# Designing a minibinder for a Ruegeria MarR family regulator

The target is a MarR family winged helix-turn-helix transcriptional regulator from Ruegeria.

Target sequence: MKNDLPTKFETEIWVAMNRATRRIQSDIGAALKNAGLPPLKWYDLLWSLERHGGQLRPYELAQDTIFEQSNLSHLSKRLAAEGLVEFVEFGSDRRGKVLKITSEGRDLRKRMWSIYGPMLHERLRAFRKVDGWQAFIEAEQDQANPD

Starting binder: SKDKEIKKFLVMAVKVAIALALEFPDPTEEEDKDIADFFNYVTKLLKKDPKDVTKKELKKVEKRMKKLMKKILNR

Modelled complex:
């Protein structure tokens, strides 16, 4: 007989993972707001561009961002209006647009990281002297490559 | 494969340790140590060939994970 429902333990894991994600995001968001800085989803977009050579096509950006963003096109337009990114057309086809981070966008990301980074570092302090991170990262990457 | 399922379980257990650390801004030193000790135990098993990970070791991961989650999530 197949069991199509999670065990109590599986449910507890699901709840724990979701609570942790929401709690750390909420705490970081509050700290950014207190410093007069934008929400964490702006950071996510800017960093996605920065870590991919400074530009991505909109569809690639949608696949790369970490936090749920229900209107990435609208957020992209807002950041463009603020001078933090720019839409660049390649060729004669408007479908060939890329989104490119500006120097102002890079500066903002850096300012946000000066708050975000230390908070994350402190939350992960239990792991400062462990040596298993490489094994975890490799095993996690292998799961992205099923047989 | 059985080897892939073992790795999948151990990776999930490490993710639980990370989640518990991220959940609380002010853990006690005991809580930090408990999380780190669990992380170290699981990653030690991840370093092994999956075929060398025993059923007893996997049950110990599950038992320790349940105990840790109960202790911290009921704060």
């Amino acid at each position: 007989m197949k069991n199509d429902l999670p065990t109590k333990f599986e449910t507890e894991i699901w709840v724990a993972m979701n609570r942790a994600t929401r709690r750390i995001q909420s705490d970081i968001g509050a700290a950014l707001k207190n410093a007069g800085l934008p929400p964490l989803k702006w950071y996510d977009l800017l960093w996605s561009l920065e870590r991919h050579g400074g530009q991505l096509r909109p569809y690639e950006l949608a696949q790369d961002t970490i936090f749920e963003q229900s209107n990435l096109s609208h957020l992209s337009k807002r950041l463009a209006a603020e001078g933090l990114v720019e839409f660049v057309e390649f060729g004669s086809d408007r479908r060939g647009k890329v989104l490119k981070i500006t120097s102002e966008g890079r500066d903002l990301r850096k300012r946000m990281w000066s708050i975000y980074g230390p908070m994350l570092h402190e939350r992960l302090r239990a792991f400062r002297k462990v040596d298993g991170w490489q094994a975890f990262i490799e095993a996690e990457q292998d799961q992205a490559n099923p047989d | 494969s059985k080897d892939k399922e073992i790795k999948k379980f151990l990776v999930m257990a490490v993710k639980v340790a990370i989640a518990l650390a991220l959940e609380f801004p002010d853990p006690t030193e005991e809580e930090d140590k408990d999380i780190a000790d669990f992380f170290n135990y699981v990653t030690k098993l991840l370093k092994k060939d999956p075929k060398d990970v025993t059923k007893k070791e996997l049950k110990k991961v599950e038992k320790r994970m349940k105990k840790l989650m109960k202790k911290i999530l009921n704060r």

All structures and effects described here come from computation, and none was measured in an experiment.

1. What happens when the binder's lysine 4 goes to arginine, isoleucine 18 to valine and isoleucine 35 to serine? Computed binding goes down. Ile18, in the first helix, rests against the target's Phe127, Trp133 and Phe136, but the shorter valine keeps only Trp133. In the second helix, Ser35 loses the target's Ala126, while Arg4 leaves its Asp147. Thinner hydrophobic packing is a plausible cause, and the starting design remains the running best.

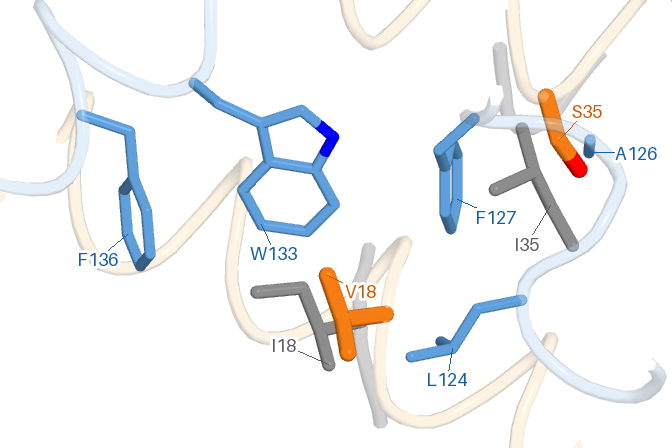
Isoleucine 18 to valine and isoleucine 35 to serine near the target's Phe127, Trp133 and Phe136, with old side chains gray, new ones orange and target residues blue. The close-ups each come from a single predicted structure, whose polar contacts are dashed; the text goes by what most predictions agree on, which may be fewer bonds.

2. How about leucine 22 to glutamate, alanine 36 to histidine, asparagine 40 to leucine and glutamate 62 to lysine? The predicted loss is large, and the model finds no reliable placement for the binder. Leu22 normally lies against the target's Leu124 and makes a backbone hydrogen bond to its Arg123. A charge may be costly in that greasy spot, though the other swaps could contribute.

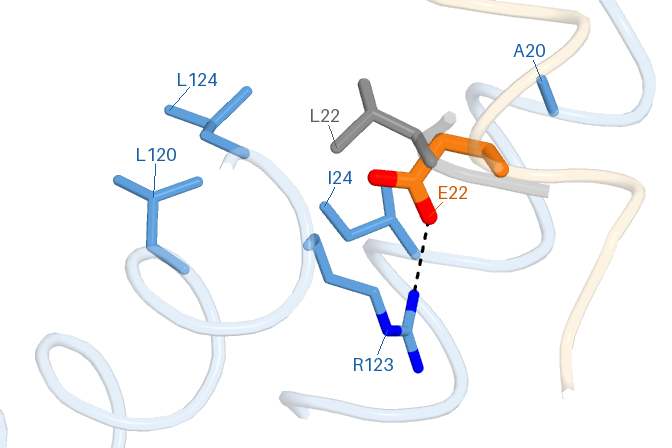
Leucine 22 to glutamate, with the target's Ile24, Arg123 and Leu124.

3. What follows from leucine 22 to alanine, phenylalanine 39 to tryptophan, lysine 66 to tryptophan and leucine 73 to tyrosine? This mutant is far less likely to bind, by the model, and its docking is uncertain. Phe39, in the second helix, sits among the target's Phe127, Val130, Gly132 and Trp133. Tryptophan may be too bulky there, while alanine at 22 offers the target's Leu124 little to lean on.

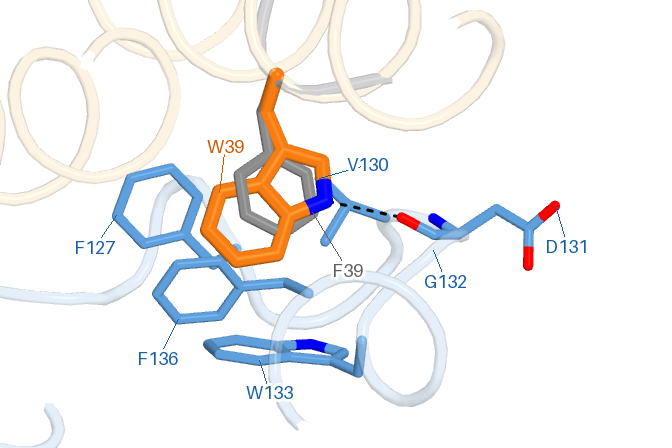
Phenylalanine 39 to tryptophan, with the target's Phe127, Val130 and Trp133.

4. What do lysine 8 to arginine, valine 14 to glycine and proline 27 to leucine do? Together they are predicted to stabilize the complex, and this mutant becomes the running best. Arg8 still meets the target's Gln143, and Leu27, in the loop, keeps the backbone hydrogen bond to its Arg125. Gly14 largely withdraws from the target's Phe136, which the binder's Phe39 now reaches. Removing the valine may let that ring settle closer, but no swap is tested alone.

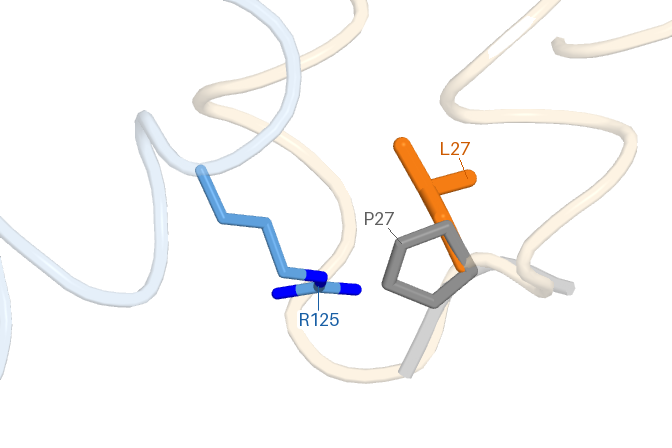
Proline 27 to leucine, beside the target's Arg125.

5. Where do lysine 7 to serine, glutamate 23 to aspartate and methionine 65 to glutamate lead? They bring a predicted loss. Asp23 forms salt bridges with the target's Arg19 and Arg23, but Ser7 trades a salt bridge with its Asp142 for a backbone hydrogen bond to Gln143. In the third helix, Glu65 still touches the target's Phe9, in an acidic neighborhood that may not welcome another negative charge.

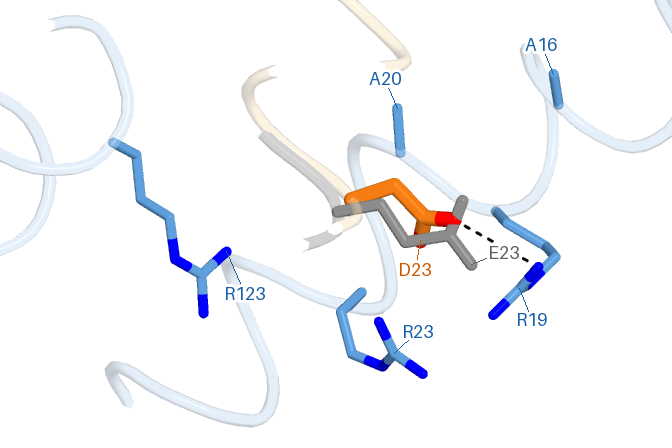
Glutamate 23 to aspartate, with the target's Arg19, Ala20 and Arg23.

6. How does the binder respond to alanine 19 to leucine, proline 25 to glycine and phenylalanine 39 to tyrosine? Computed binding falls sharply, leaving no trustworthy arrangement to inspect. Ala19 had faced the target's Met17, and Pro25 its Arg123. Glycine could loosen the binder's loop, and tyrosine would bring a hydroxyl into the largely nonpolar site around Phe39, though either explanation is an inference.

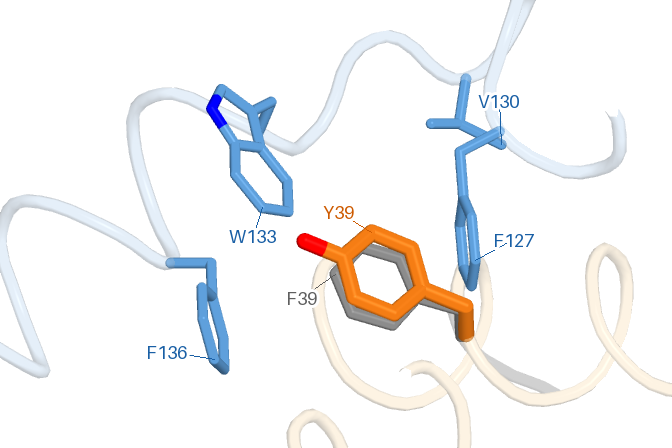
Phenylalanine 39 to tyrosine, among the target's Phe127, Val130, Trp133 and Phe136.

7. What comes of lysine 7 to alanine, alanine 19 to isoleucine and glutamate 23 to arginine? The swaps are predicted to destabilize the complex. Ala7 cannot pair with the target's Asp142, and the binder's new Arg23 puts a positive charge near the target's own Arg23. Ile19 adds contact with the target's Ala16, but the binder's Lys15 loses touch with Met17. Poorer charge matching probably outweighs the added packing.

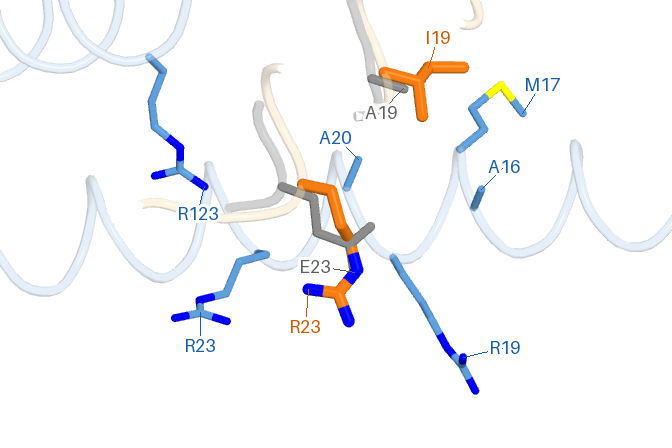
Glutamate 23 to arginine and alanine 19 to isoleucine, with the target's Ala16, Met17, Arg19 and Arg23.

8. And arginine 8 to alanine, valine 16 to alanine, leucine 27 to phenylalanine and alanine 36 to leucine? By the model, this mutant is less likely to bind. The new alanines only graze the target's Gln143 and Ile13, while Phe27 preserves the backbone bond to Arg125. Leu36 reaches the target's Lys129 and Val130, but the binder's Ile35 and Asn40 lose Ala126 and Val130 respectively. The larger residue may displace its neighbors' contacts.

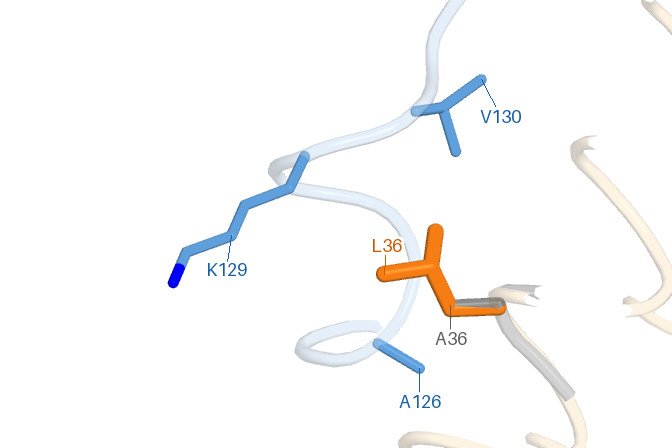
Alanine 36 to leucine, near the target's Ala126, Lys129 and Val130.

9. What is the effect of glutamate 23 to aspartate, glutamate 62 to alanine and leucine 73 to valine? Computed binding drops. Glu23 lies along the target's Arg19, Ala20 and Arg23, which the shorter aspartate only brushes this time, so its earlier salt bridges seem undependable. Positions 62 and 73, in the third helix, had little target contact to lose, which points tentatively to the lost reach at 23.

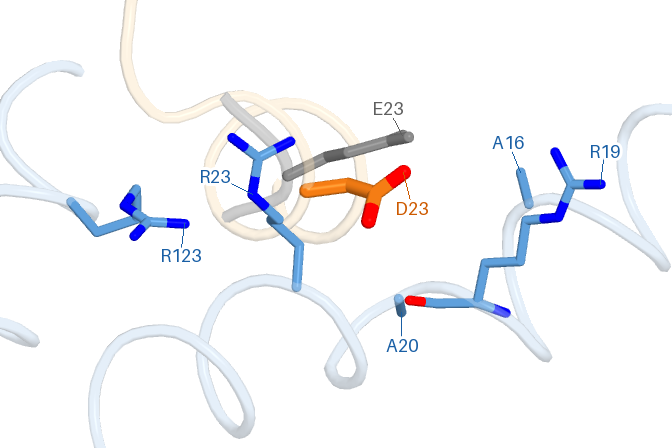
Glutamate 23 to aspartate, facing the target's Arg19, Ala20 and Arg23.

10. How do arginine 8 to phenylalanine, lysine 15 to valine, leucine 22 to isoleucine and leucine 46 to isoleucine play out? The result is a large predicted loss. Val15 keeps the target's Met17 but forfeits the salt bridge to its Glu140, a likely contributor. Ile46 shifts from the target's Ala139 to Ala135, and Phe8 stays on Gln143. Ile22 adds the target's Ala20 and Ile24, showing that broader contact at one position need not mean a better design.

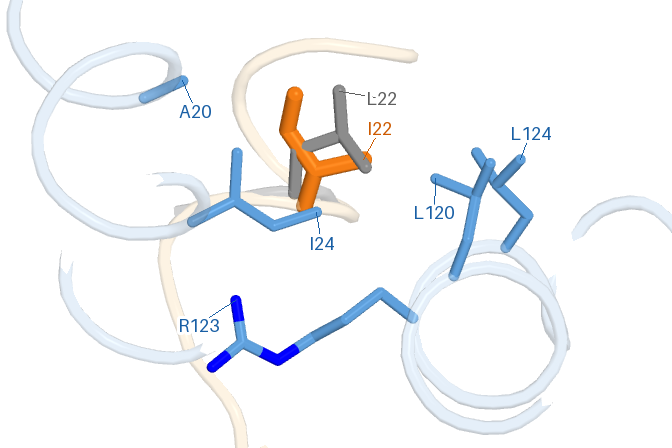
Leucine 22 to isoleucine, with the target's Ala20, Ile24, Arg123 and Leu124.

11. What about isoleucine 18 to methionine, alanine 21 to valine, leucine 22 to arginine and lysine 47 to arginine? These are predicted to destabilize the complex severely, and no credible binding geometry emerges. The original residues at 18, 21 and 22 cover the target's hydrophobic patch around Leu124 and Phe127, while Lys47 pairs with its Asp131. Arg22 would bring positive charge beside the target's Arg123, and valine might crowd Phe127.

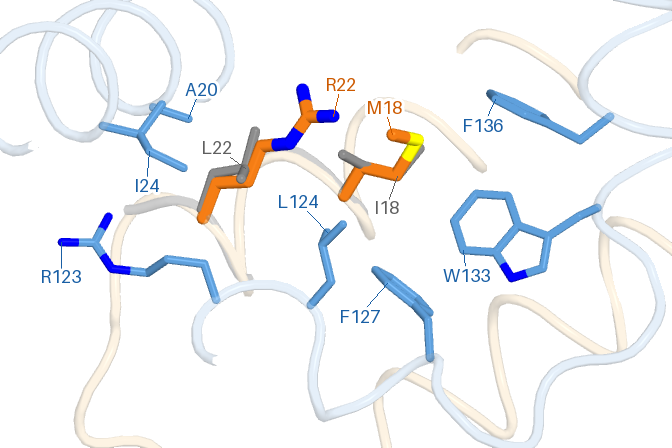
Leucine 22 to arginine and isoleucine 18 to methionine, with the target's Arg123, Leu124, Phe127 and Trp133.

12. What happens with phenylalanine 24 to tyrosine, phenylalanine 39 to histidine and threonine 43 to tryptophan? Binding becomes much less likely, by the model, which cannot position the binder with any certainty. Histidine is more polar than the ring it replaces, and Thr43 sits against the target's Gly132, where tryptophan may not fit. Phe24 only skims the target's Arg123, making it a less obvious suspect.

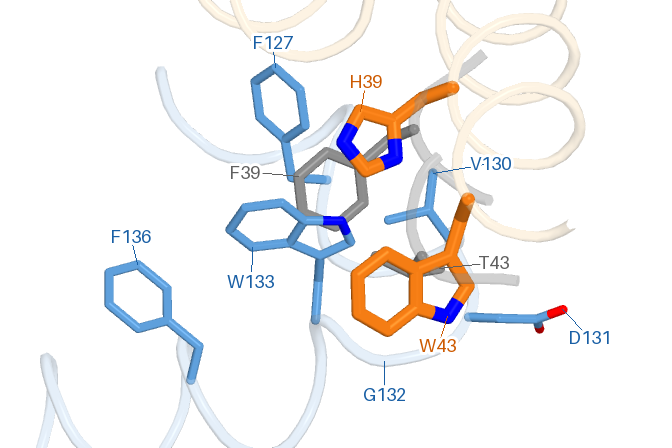
Phenylalanine 39 to histidine and threonine 43 to tryptophan, with the target's Phe127, Gly132 and Trp133.

13. How does a mutant with alanine 19 to tyrosine, proline 25 to glutamate, glutamate 62 to valine and methionine 69 to lysine fare? Its computed binding goes down. Tyr19 spreads over the target's Ala16, Met17 and Ala20, while the binder's Lys15 again loses Met17, perhaps crowded out. Glu25 pairs with the target's Arg123 but also nears its like-charged Asp27. Lys69 gains a salt bridge to the target's Glu12 while giving up methionine's hydrophobic contact with Phe9 and Ile13.

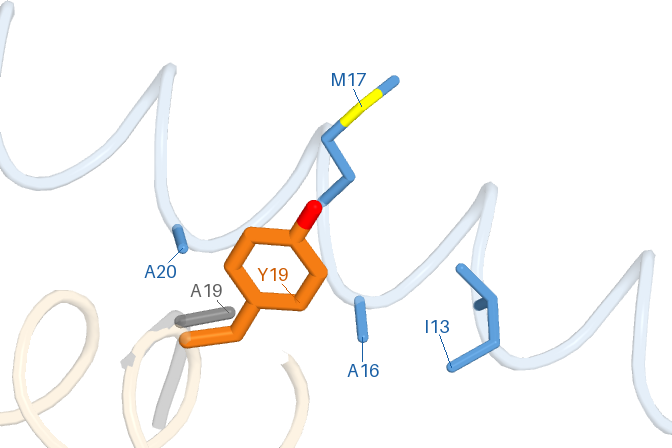
Alanine 19 to tyrosine, against the target's Ala16, Met17 and Ala20.

14. What do lysine 4 to histidine, lysine 15 to leucine and glutamate 23 to aspartate bring? They bring a steep predicted loss. In the running best, Lys4 and Lys15 form salt bridges with the target's Asp147 and Glu140, and both disappear. His4 hydrogen bonds to the target's Gln143, Leu15 rests on its Met17 and Phe136, and Asp23 pairs with its Arg23. These contacts apparently cannot replace the lysines' charge pairing.

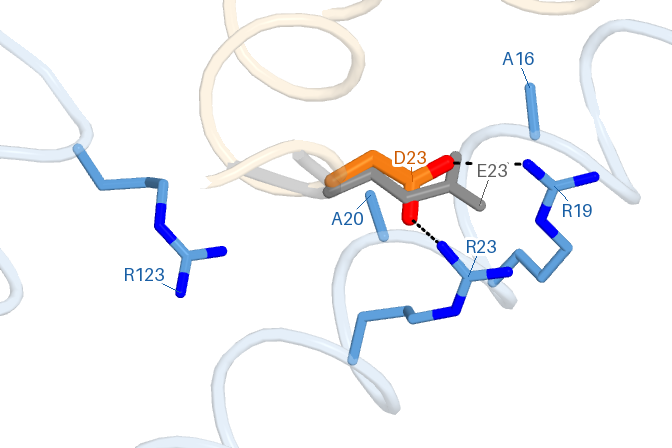
Glutamate 23 to aspartate, near the target's Ala20 and Arg23.

15. What results from phenylalanine 24 to isoleucine, proline 25 to alanine, asparagine 40 to glutamine and leucine 46 to isoleucine? The complex is predicted to be less stable. Ala25 and Gln40 have only a faint hold on the target's Arg123 and Val130, which their predecessors contacted firmly. Ile46 again exchanges the target's Ala139 for Ala135. Several small losses of fit may be adding up.

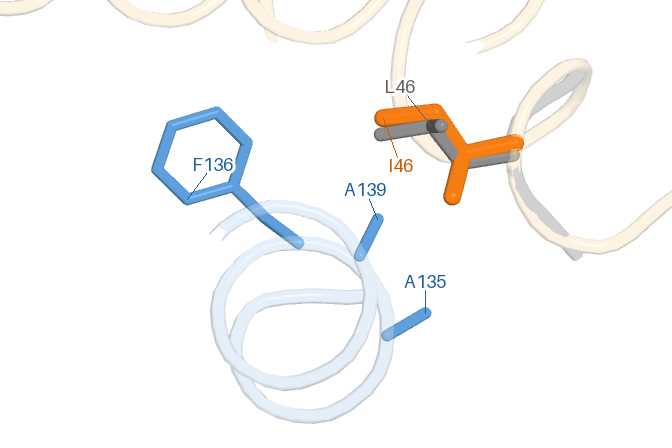
Leucine 46 to isoleucine, with the target's Ala135, Phe136 and Ala139.

16. Where does the design land with lysine 4 to arginine, lysine 15 to leucine, isoleucine 18 to threonine and glutamate 23 to alanine? Computed binding plunges. The salt bridges to the target's Asp147 and Glu140 vanish, even though Arg4 stays positive. The smaller, polar Thr18 keeps the target's Phe127 but loses Trp133 and Phe136, and Ala23 retains only Ala20. Charge pairing and hydrophobic packing both appear to suffer.

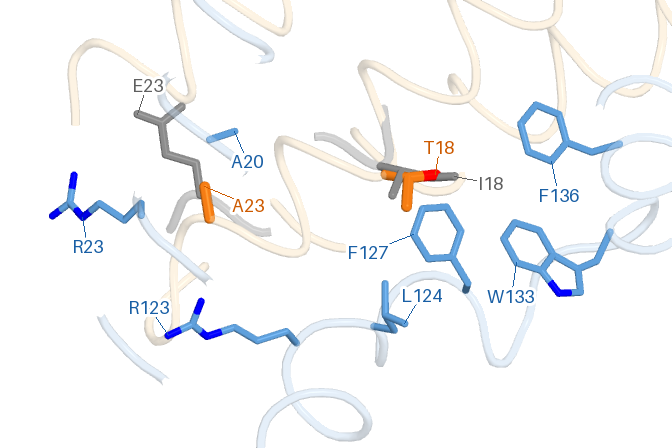
Glutamate 23 to alanine and isoleucine 18 to threonine, with the target's Ala20, Arg23, Phe127 and Trp133.

17. What is the outcome of valine 16 to alanine, alanine 17 to serine, glutamate 29 to lysine and methionine 65 to lysine? It is a predicted gain, making this mutant the running best. Lys65 keeps contact with the target's Phe9 and adds a salt bridge to its Glu12. Ser17 stays against the target's Phe127, Ala16 eases away from Ile13, and Lys29 has no lasting target contact. The new charge pair is a plausible reason, consistent with the loss in the Glu65 mutant, but it is not tested in isolation.

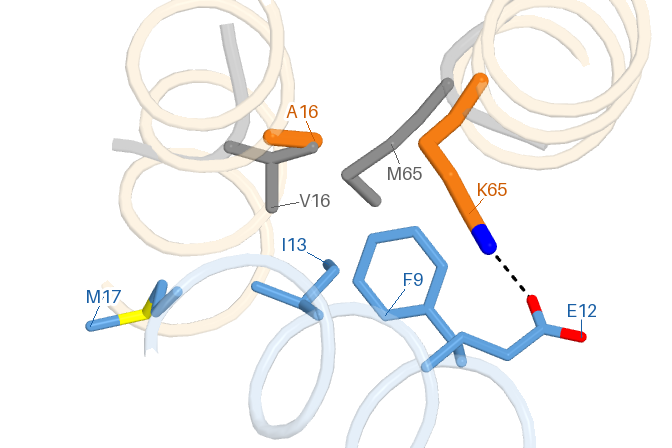
Methionine 65 to lysine and valine 16 to alanine, with the target's Phe9, Glu12 and Ile13.

The best design overall carries the swaps of mutants 4 and 17. It has a confidently modelled interface and is far more likely to bind than the starting design, by the model.

Final binder: SKDKEIKRFLVMAGKASIALALEFPDLTKEEDKDIADFFNYVTKLLKKDPKDVTKKELKKVEKRKKKLMKKILNR

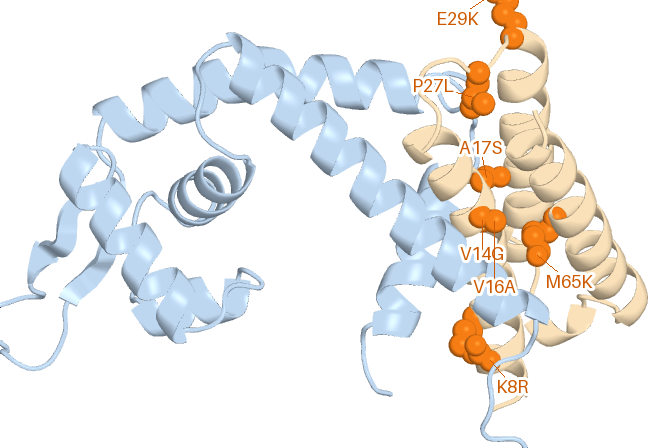
The whole final complex, with the target pale blue, the binder pale orange and the side chains that differ from the start as orange spheres.

So what does this target want? The predictions favor a closely fitted hydrophobic center, with the binder's Ile18, Leu22, Ile35, Phe39 and Leu46 covering the target's Leu124, Phe127, Trp133 and Phe136. Every mutant that changes Leu22 or Phe39 shows a large predicted loss, though always alongside other swaps. Small residues suit binder positions 14, 19 and 21, and Pro25 is worth keeping in the loop.

Around that center, the predictions favor matched charges: the binder's Lys4, Lys7, Lys15, Lys47 and Lys65 opposite the target's Asp147, Asp142, Glu140, Asp131 and Glu12, and the binder's Glu23 and Asp32 opposite its Arg19 and Arg125. They argue against making Lys15 hydrophobic, shortening or reversing the charge of Glu23, and putting polar or oversized side chains into the center, even when a swap adds a contact of its own.